A nanobody interface with a thioredoxin family protein

A surface made mostly of loops, with aromatic side chains lying among charged groups and exposed backbone, poses a mixed chemical problem: a binder must cover nonpolar atoms without leaving buried polar groups unpaired. The target here, a thioredoxin family protein from Arcobacteraceae, presents such a surface to a nanobody (VHH).

Target sequence: MYKILLILILLLSNLFSNNIPNNISWYHSYDKALITAQKEKKNLMLFIASSKNNNSNEILKQYFINQDYIEYINKKFISVLITIEHKTSYPIELFYTTSFPSIFFVSYEDESYLTHPIYKFNSKEEFLNILYSIDLKTK

Starting nanobody: QLQLVESGGGLVQAGGSMRLSCAASGSIRNSLSGWHRQAPGKQRELVAAIFGDITNYDDSVKGRFTISRDNTKNTVYLQMNSLKVEDTAVYYCARQLGPSRGNLYWGQGTQVTVSS

Computed backbone of the complex, before any changes:
């Protein structure tokens, strides 16, 4: 009897996972994202894109659309998408990169950088290892 | 409070070389270090940035300028080679511990003048 219940629980879990939108919950304003990050005690993941650069869109599609780790990212981070050409959505001086896209990780506690930025997207495994290393360092 | 001290600026002929230094008053782990410049009548612009061992350069200086750091001295360098008159500016070092303005620190600037 408990095996049938466990199977039903697993089946219900799969159904809920399949019906949940598999997209990052993007903020488009650093300041608004920080308010939520501090309230929820979640670190920030900042994706810095350029509208003049097709690689930003390709990486967004490849890494952040319909991936099995999206729920993990939404649970552990407040995610911010910054388009560098939209200068009013962030202080331009604070994200000095000539590489697009790039990803920065920021502490909700003091807004310090948690690790080096990601400038190259070699593999999803490498990306996930960086996310896990941040999670392990923050209690 | 982190303090930044720039040195190494001055007058140089076109085609010459110059090295700028930016010493910090404390150890900074996980920080973005950069050099910016401001020519007369222009906005301040990023020249080069370094985070860990990863470097980024503005296209106008790529191949001529090299940013580096010495962690034992808490110092960031800008080696400027093949200098052009259009490189004339006040050069500012910046150290950024995070994206907030409270985490951004500036030096007072050093003049670089490239004469023809």
């Amino acid at each position: 009897m408990y095996k049938i219940l466990l199977i039903l629980i697993l089946l219900l879990s799969n159904l809920f996972s399949n019906n949940i939108p598999n997209n990052i919950s993007w903020y488009h304003s650093y300041d608004k994202a920080l308010i939520t990050a501090q309230k929820e005690k979640k670190n920030l993941m900042l994706f810095i894109a350029s509208s003049k650069n097709n690689n930003s869109n390709e990486i967004l599609k490849q890494y952040f659309i319909n991936q099995d780790y999206i729920e993990y990212i939404n649970k552990k981070f407040i995610s911010v998408l910054i388009t560098i050409e939209h200068k009013t959505s962030y202080p331009i001086e604070l994200f000095y990169t000539t590489s697009f896209p790039s990803i920065f990780f920021v502490s909700y506690e003091d807004e310090s950088y948690l690790t080096h930025p990601i400038y190259k997207f070699n593999s999803k495994e490498e990306f996930l290892n960086i996310l896990y290393s941040i999670d392990l360092k923050t209690k | 409070q982190l303090q930044l001290v720039e040195s190494g600026g001055g007058l140089v002929q076109a085609g010459g070389s110059m090295r700028l230094s930016c010493a910090a008053s404390g150890s900074i782990r996980n920080s973005l270090s950069g050099w910016h410049r401001q020519a007369p009548g222009k906005q301040r612009e990023l020249v080069a940035a370094i985070f860990g061992d990863i470097t980024n350069y503005d296209d106008s200086v790529k191949g001529r300028f090299t940013i580096s750091r010495d962690n034992t001295k808490n110092t960031v360098y800008l080696q400027m080679n093949s200098l052009k008159v259009e490189d004339t500016a006040v050069y500012y070092c910046a150290r950024q511990l995070g994206p907030s303005r409270g985490n951004l620190y500036w030096g007072q600037g050093t003049q670089v003048t490239v004469s023809s």

All structures and outcomes are computational estimates, and none has been measured. Numbering is sequential along each chain, with no antibody scheme applied, and residues belong to the binder unless assigned to the target.

In the starting model, L32, H36 and L46 surround target Y96, while F51 and I54 in CDR2 cover the target stretch from Y113 to Y119. In CDR3, P99 rests among target Y30, F95, V106 and Y113, and R101 forms a salt bridge with target E93. Each variant is made from, and compared with, the incumbent, the best design so far.

1. Mutating L to P at position 32 in CDR1 and R to W at position 101 in CDR3 improves predicted binding. The pose shifts: proline lies against target Y113, whereas leucine met target Y96, and tryptophan exchanges the salt bridge to target E93 for contact with target P91. Elsewhere, R29 pairs with target D110 and S100 hydrogen bonds to target E111, although L97 and N103 lose hydrogen bonds to the target backbone. Both mutations pair proline with an aromatic ring, often a favorable arrangement, but neither can be credited alone. Both are carried forward.

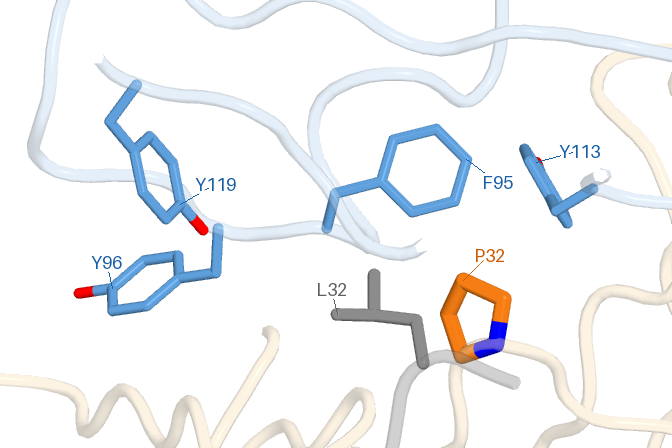
L to P at position 32 near target Y96 and Y113, with the old side chain gray, the new one orange and target residues blue. Here and below, any dashes link polar atoms that lie close in one sampled model; a bond that most other predictions lack is treated as absent in the text.

2. With Q to Y at position 96 and N to Y at position 103, the design ranks far lower. In the incumbent's CDR3, Q96 touches target L94 and N103 hydrogen bonds to target E111. The variant has no reliable pose, so crowding by the two rings is only a possible explanation.

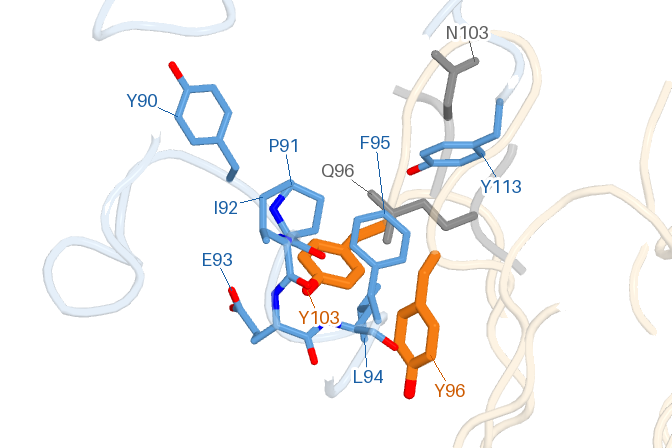
Q to Y at position 96 and N to Y at position 103, with target L94, F95 and Y113.

3. Combining P to A at position 99 with W to R at position 101 gives a much poorer predicted binder. Alanine retains target Y30 and V106 and adds a backbone hydrogen bond to target E111, but loses proline's packing against target E111 and Y113. Arginine leaves target P91 and regains the salt bridge to target E93. The missing proline ring may leave this largely nonpolar recess underfilled, though its effect is not isolated.

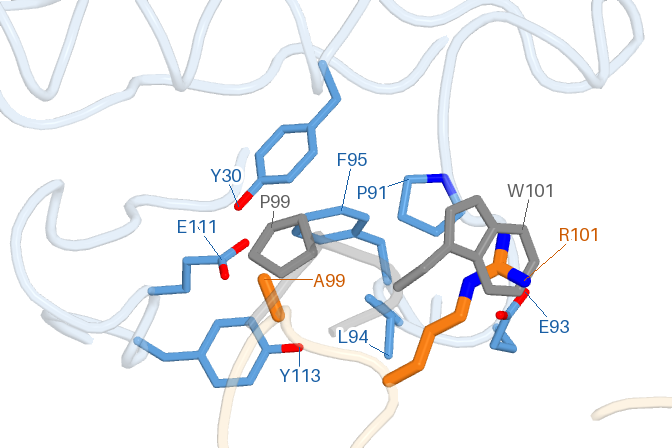
P to A at position 99 and W to R at position 101, with target Y30, P91, E93 and Y113.

4. The modelled interaction gets much weaker after R to I at position 29, L to F at position 97 and N to E at position 103. Previously, R29 paired with target D110, L97 only grazed the target, and N103 hydrogen bonded to target E111. Glutamate could be repelled by that acidic loop, but no dependable structure is available to show it.

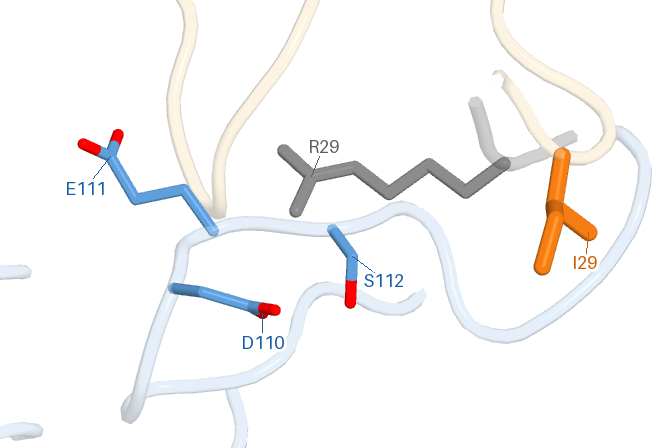
R to I at position 29, with target D110, E111 and S112.

5. A variant bearing Q to Y at position 96 and P to W at position 99 ranks far worse. Q96 had rested on target L94, and P99 among target Y30, V106, E111 and Y113. The new placement is uncertain; tryptophan may be too large for a site that accommodates proline, and it also removes a constraint on the loop.

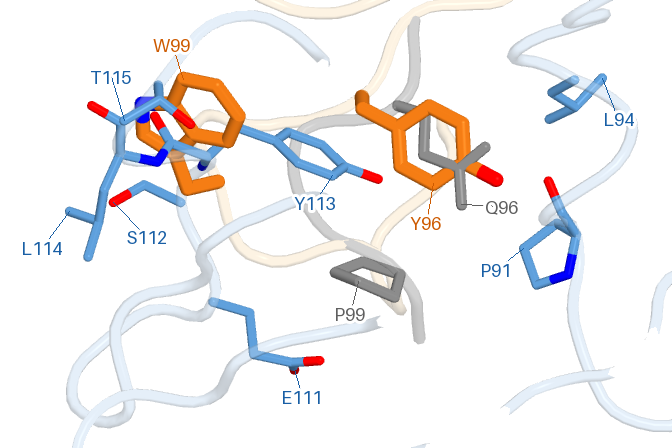
P to W at position 99 and Q to Y at position 96, with target L94, E111 and Y113.

6. Predicted binding is reduced by W to Y at position 101 together with L to F at position 104. Tyrosine keeps target P91 and adds target L94, while phenylalanine keeps target L94 and adds target Y96. H36, Q96 and P99 gain hydrogen bonds, and S100 loses its backbone bond to target E111. These changes, mostly gains, do not explain the result.

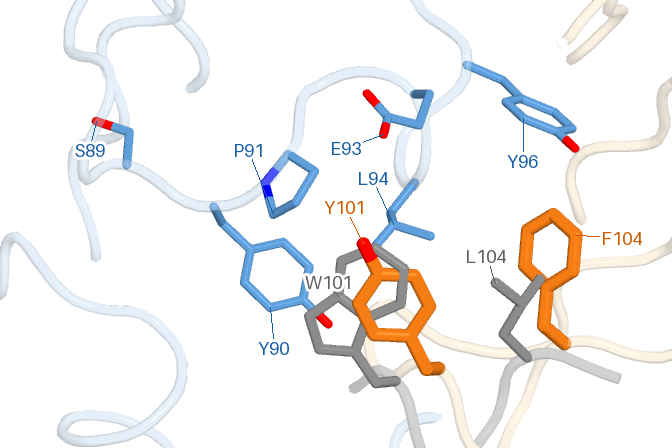
W to Y at position 101 and L to F at position 104, with target P91, L94 and Y96.

7. Introducing I to Y at position 54, L to P at position 97 and N to Y at position 103 yields a design that ranks far lower. I54 had contacted target Y119 and N103 target E111, with L97 at the margin. No trustworthy pose emerges. Proline removes a backbone hydrogen bond donor and could distort CDR3, but either tyrosine might also interfere.

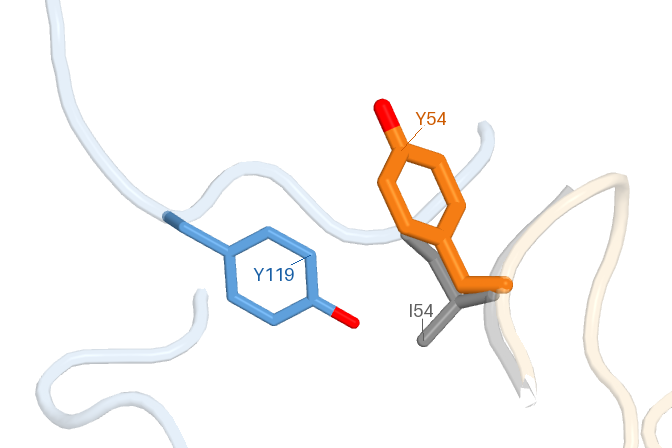
I to Y at position 54, with target Y119.

8. The mutations N to Y at position 30, N to V at position 56 and S to I at position 100 greatly reduce predicted binding. In the incumbent, N30 hydrogen bonds to target H116 and S100 to target E111, while N56 makes little contact. The variant cannot be placed with confidence, but isoleucine lacks serine's hydroxyl and plausibly suits the neighboring carboxylate less well.

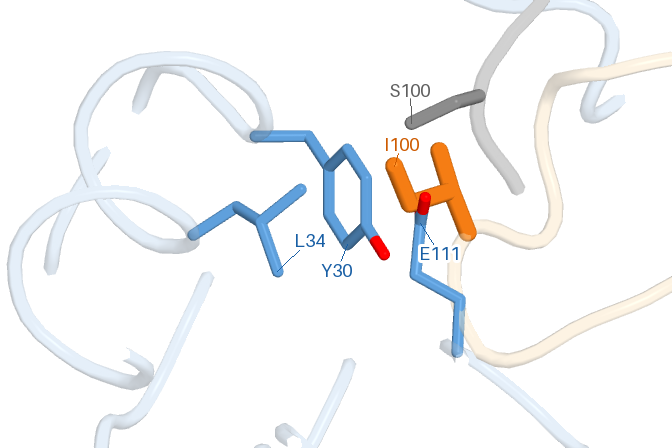
S to I at position 100, with target Y30, L34 and E111.

9. Changing R to L at position 29 and N to I at position 56 makes the modelled interaction much weaker. Leucine cannot reproduce arginine's salt bridge to target D110, and isoleucine replaces an amide that skimmed target Y96, T97 and T98. With the pose unresolved, it is unclear whether either finds a compensating contact.

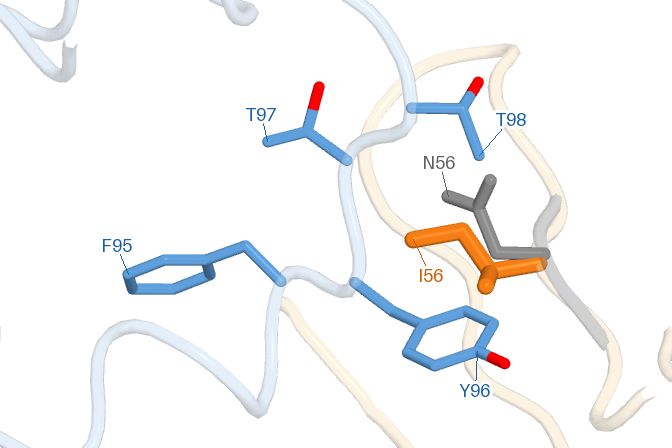
N to I at position 56, with target Y96, T97 and T98.

10. A far poorer predicted binder results from P to Y at position 32 and I to Y at position 54. The original side chains lay against target Y113 and Y119, respectively. These target rings may favor compact partners, although the variant gives no credible pose against which to check this.

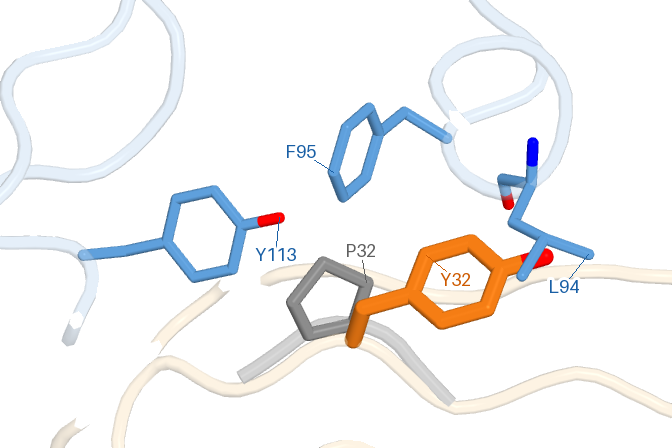
P to Y at position 32, with target L94, F95 and Y113.

11. With R to T at position 29 and W to V at position 101, the design ranks lower. Arginine's contacts with target D110 and S112 disappear, as do tryptophan's with target P91 and the S100 backbone bond to target E111. Neither smaller residue finds a stable partner, suggesting that the cost lies in giving up contacts without replacing them.

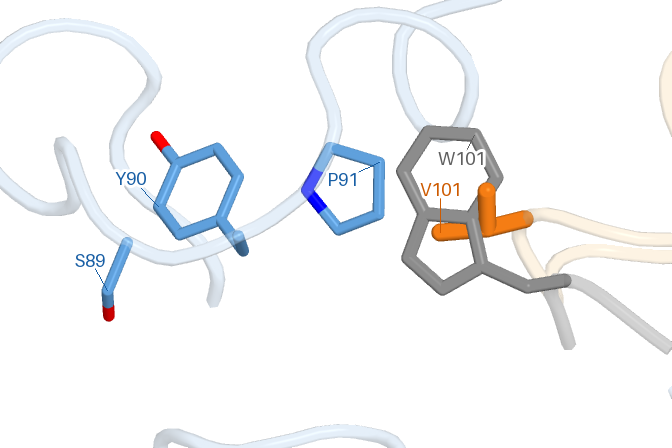
W to V at position 101, with target S89, Y90 and P91.

12. Pairing R to S at position 29 with W to Y at position 101 reduces predicted binding. Tyrosine preserves the contact with target P91, and P99 gains target Y90, but serine makes no lasting contact and S100 again loses its backbone bond. An unengaged position 29 may contribute, though tyrosine's share cannot be separated.

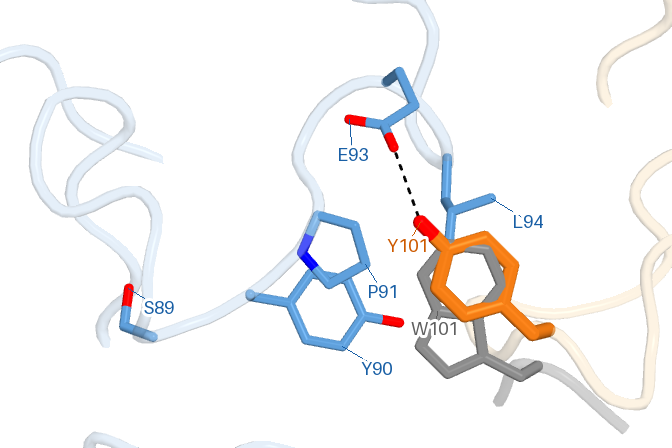
W to Y at position 101, with target Y90, P91 and L94.

13. The variant with N to I at position 30 and Q to L at position 96 ranks far worse. Aliphatic groups replace the amides that hydrogen bonded to target H116 and touched target L94, respectively. Lost polar interactions could matter, but the predicted arrangement is too uncertain to identify a cause.

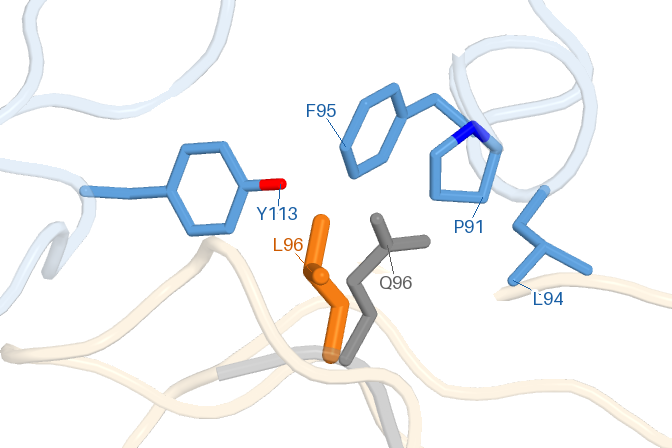
Q to L at position 96, with target L94, F95 and Y113.

14. Mutating R to I at position 29, N to F at position 30 and W to R at position 101 gives a better predicted binder. In a shifted pose, I29 meets target L114 instead of target D110, and F30 lies against target H116, to which asparagine had hydrogen bonded. R101 trades target P91 for the salt bridge to target E93. H36 gains a hydrogen bond to target Y96, F51 leaves target Y113 and gains target T97 and S99, and the S100 backbone bond is lost. Nonpolar packing by CDR1 plausibly compensates for its former polar contacts. Because I29 and R101 each appeared in a much poorer variant, their value probably depends on context. This design becomes the incumbent.

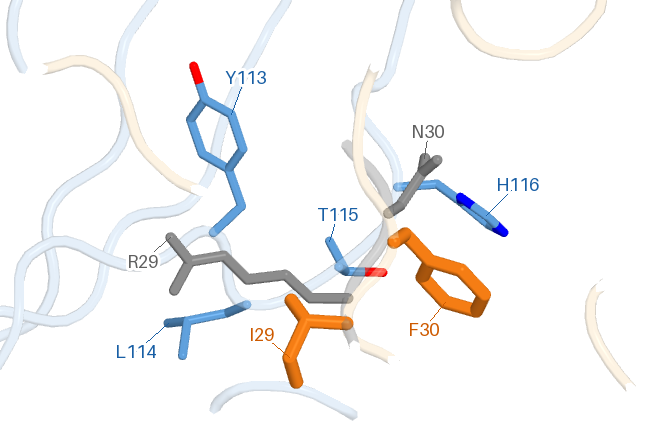
R to I at position 29 and N to F at position 30, with target L114 and H116.

15. Predicted binding is sharply reduced by F to N at position 30, P to A at position 99 and N to P at position 103. F30 had covered target H116, and P99 had nestled among target Y30, L46, I92, V106 and Y113, whereas N103 was peripheral. No pose is well defined. Lost packing and a CDR3 backbone reshaped by moving a proline are both possible causes.

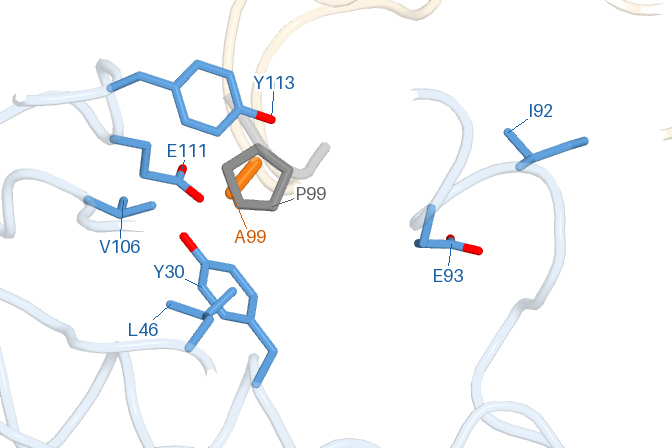
P to A at position 99, with target Y30, L46, I92, V106 and Y113.

16. After L to I at position 97, G to W at position 98 and R to K at position 101, the design ranks far lower. In the incumbent, L97 shares a backbone hydrogen bond with target Y113, G98 passes lightly over target E111 to Y113, and R101 pairs with target E93. Replacing flexible glycine with a bulky indole is the most drastic mutation and a likely suspect, but there is no reliable pose to confirm this.

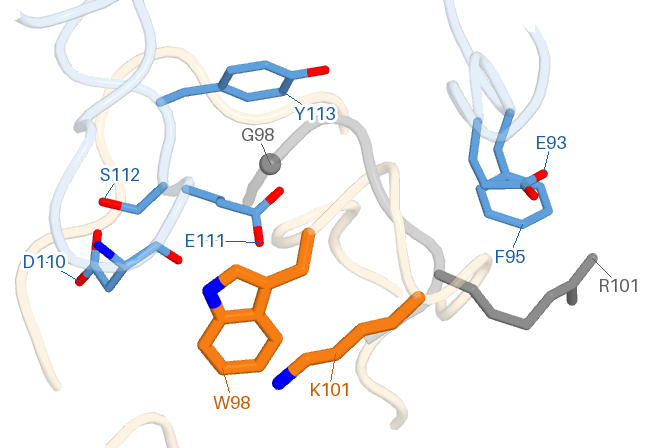
G to W at position 98 and R to K at position 101, with target E93, E111 and Y113.

17. The modelled interaction gets much weaker with F to N at position 30, P to N at position 32 and D to T at position 53. N30 leaves target H116 for target Y113, T115 and the backbone of target L114, while N32 keeps target Y96 but loses target Y113. Threonine retains neither aspartate's salt bridge to target K120 nor its packing and backbone hydrogen bond with target Y119. I29 also loses target L114. New contacts by F51, Q96 and P99 apparently do not offset the losses across CDR1 and CDR2.

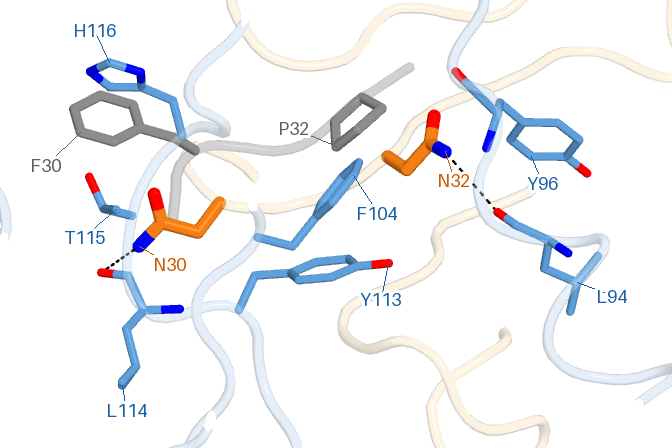
P to N at position 32 and F to N at position 30, with target Y96, Y113, L114 and H116.

The best design overall is variant 14, which ranks far higher than the start and has a moderately confident predicted interface. It differs from the start only in I29, F30 and P32, since position 101 has returned to arginine.

Final nanobody: QLQLVESGGGLVQAGGSMRLSCAASGSIIFSPSGWHRQAPGKQRELVAAIFGDITNYDDSVKGRFTISRDNTKNTVYLQMNSLKVEDTAVYYCARQLGPSRGNLYWGQGTQVTVSS

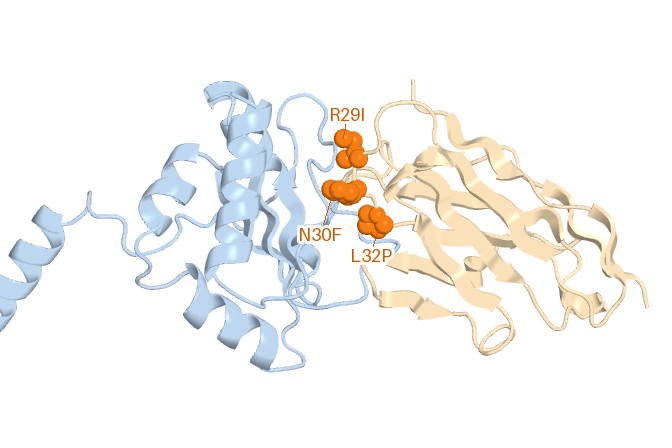
The final complex, with the target pale blue, the binder pale orange and side chains that differ from the start as orange spheres.

For this target, the predictions favor a nonpolar CDR1 face, supported as a combination: an aliphatic residue at 29 against target L114, an aromatic at 30 against target H116, and proline at 32 against target Y96 and Y113. H36, L46, Q96 and L104 also gather around target Y96. In CDR2, the favored design has aromatic F51 on target F104, P117 and Y119, acidic D53 beside target K120, and aliphatic I54 on target Y119. In CDR3, it keeps the L97 backbone paired with target Y113, glycine at 98, proline at 99 in the nonpolar recess, and arginine at 101 opposite target E93. Although no mutation is tested alone, the predictions argue against introducing aromatic bulk at 54, 96, 98 or 103, replacing either interface proline, and removing polar contacts without gaining packing in return.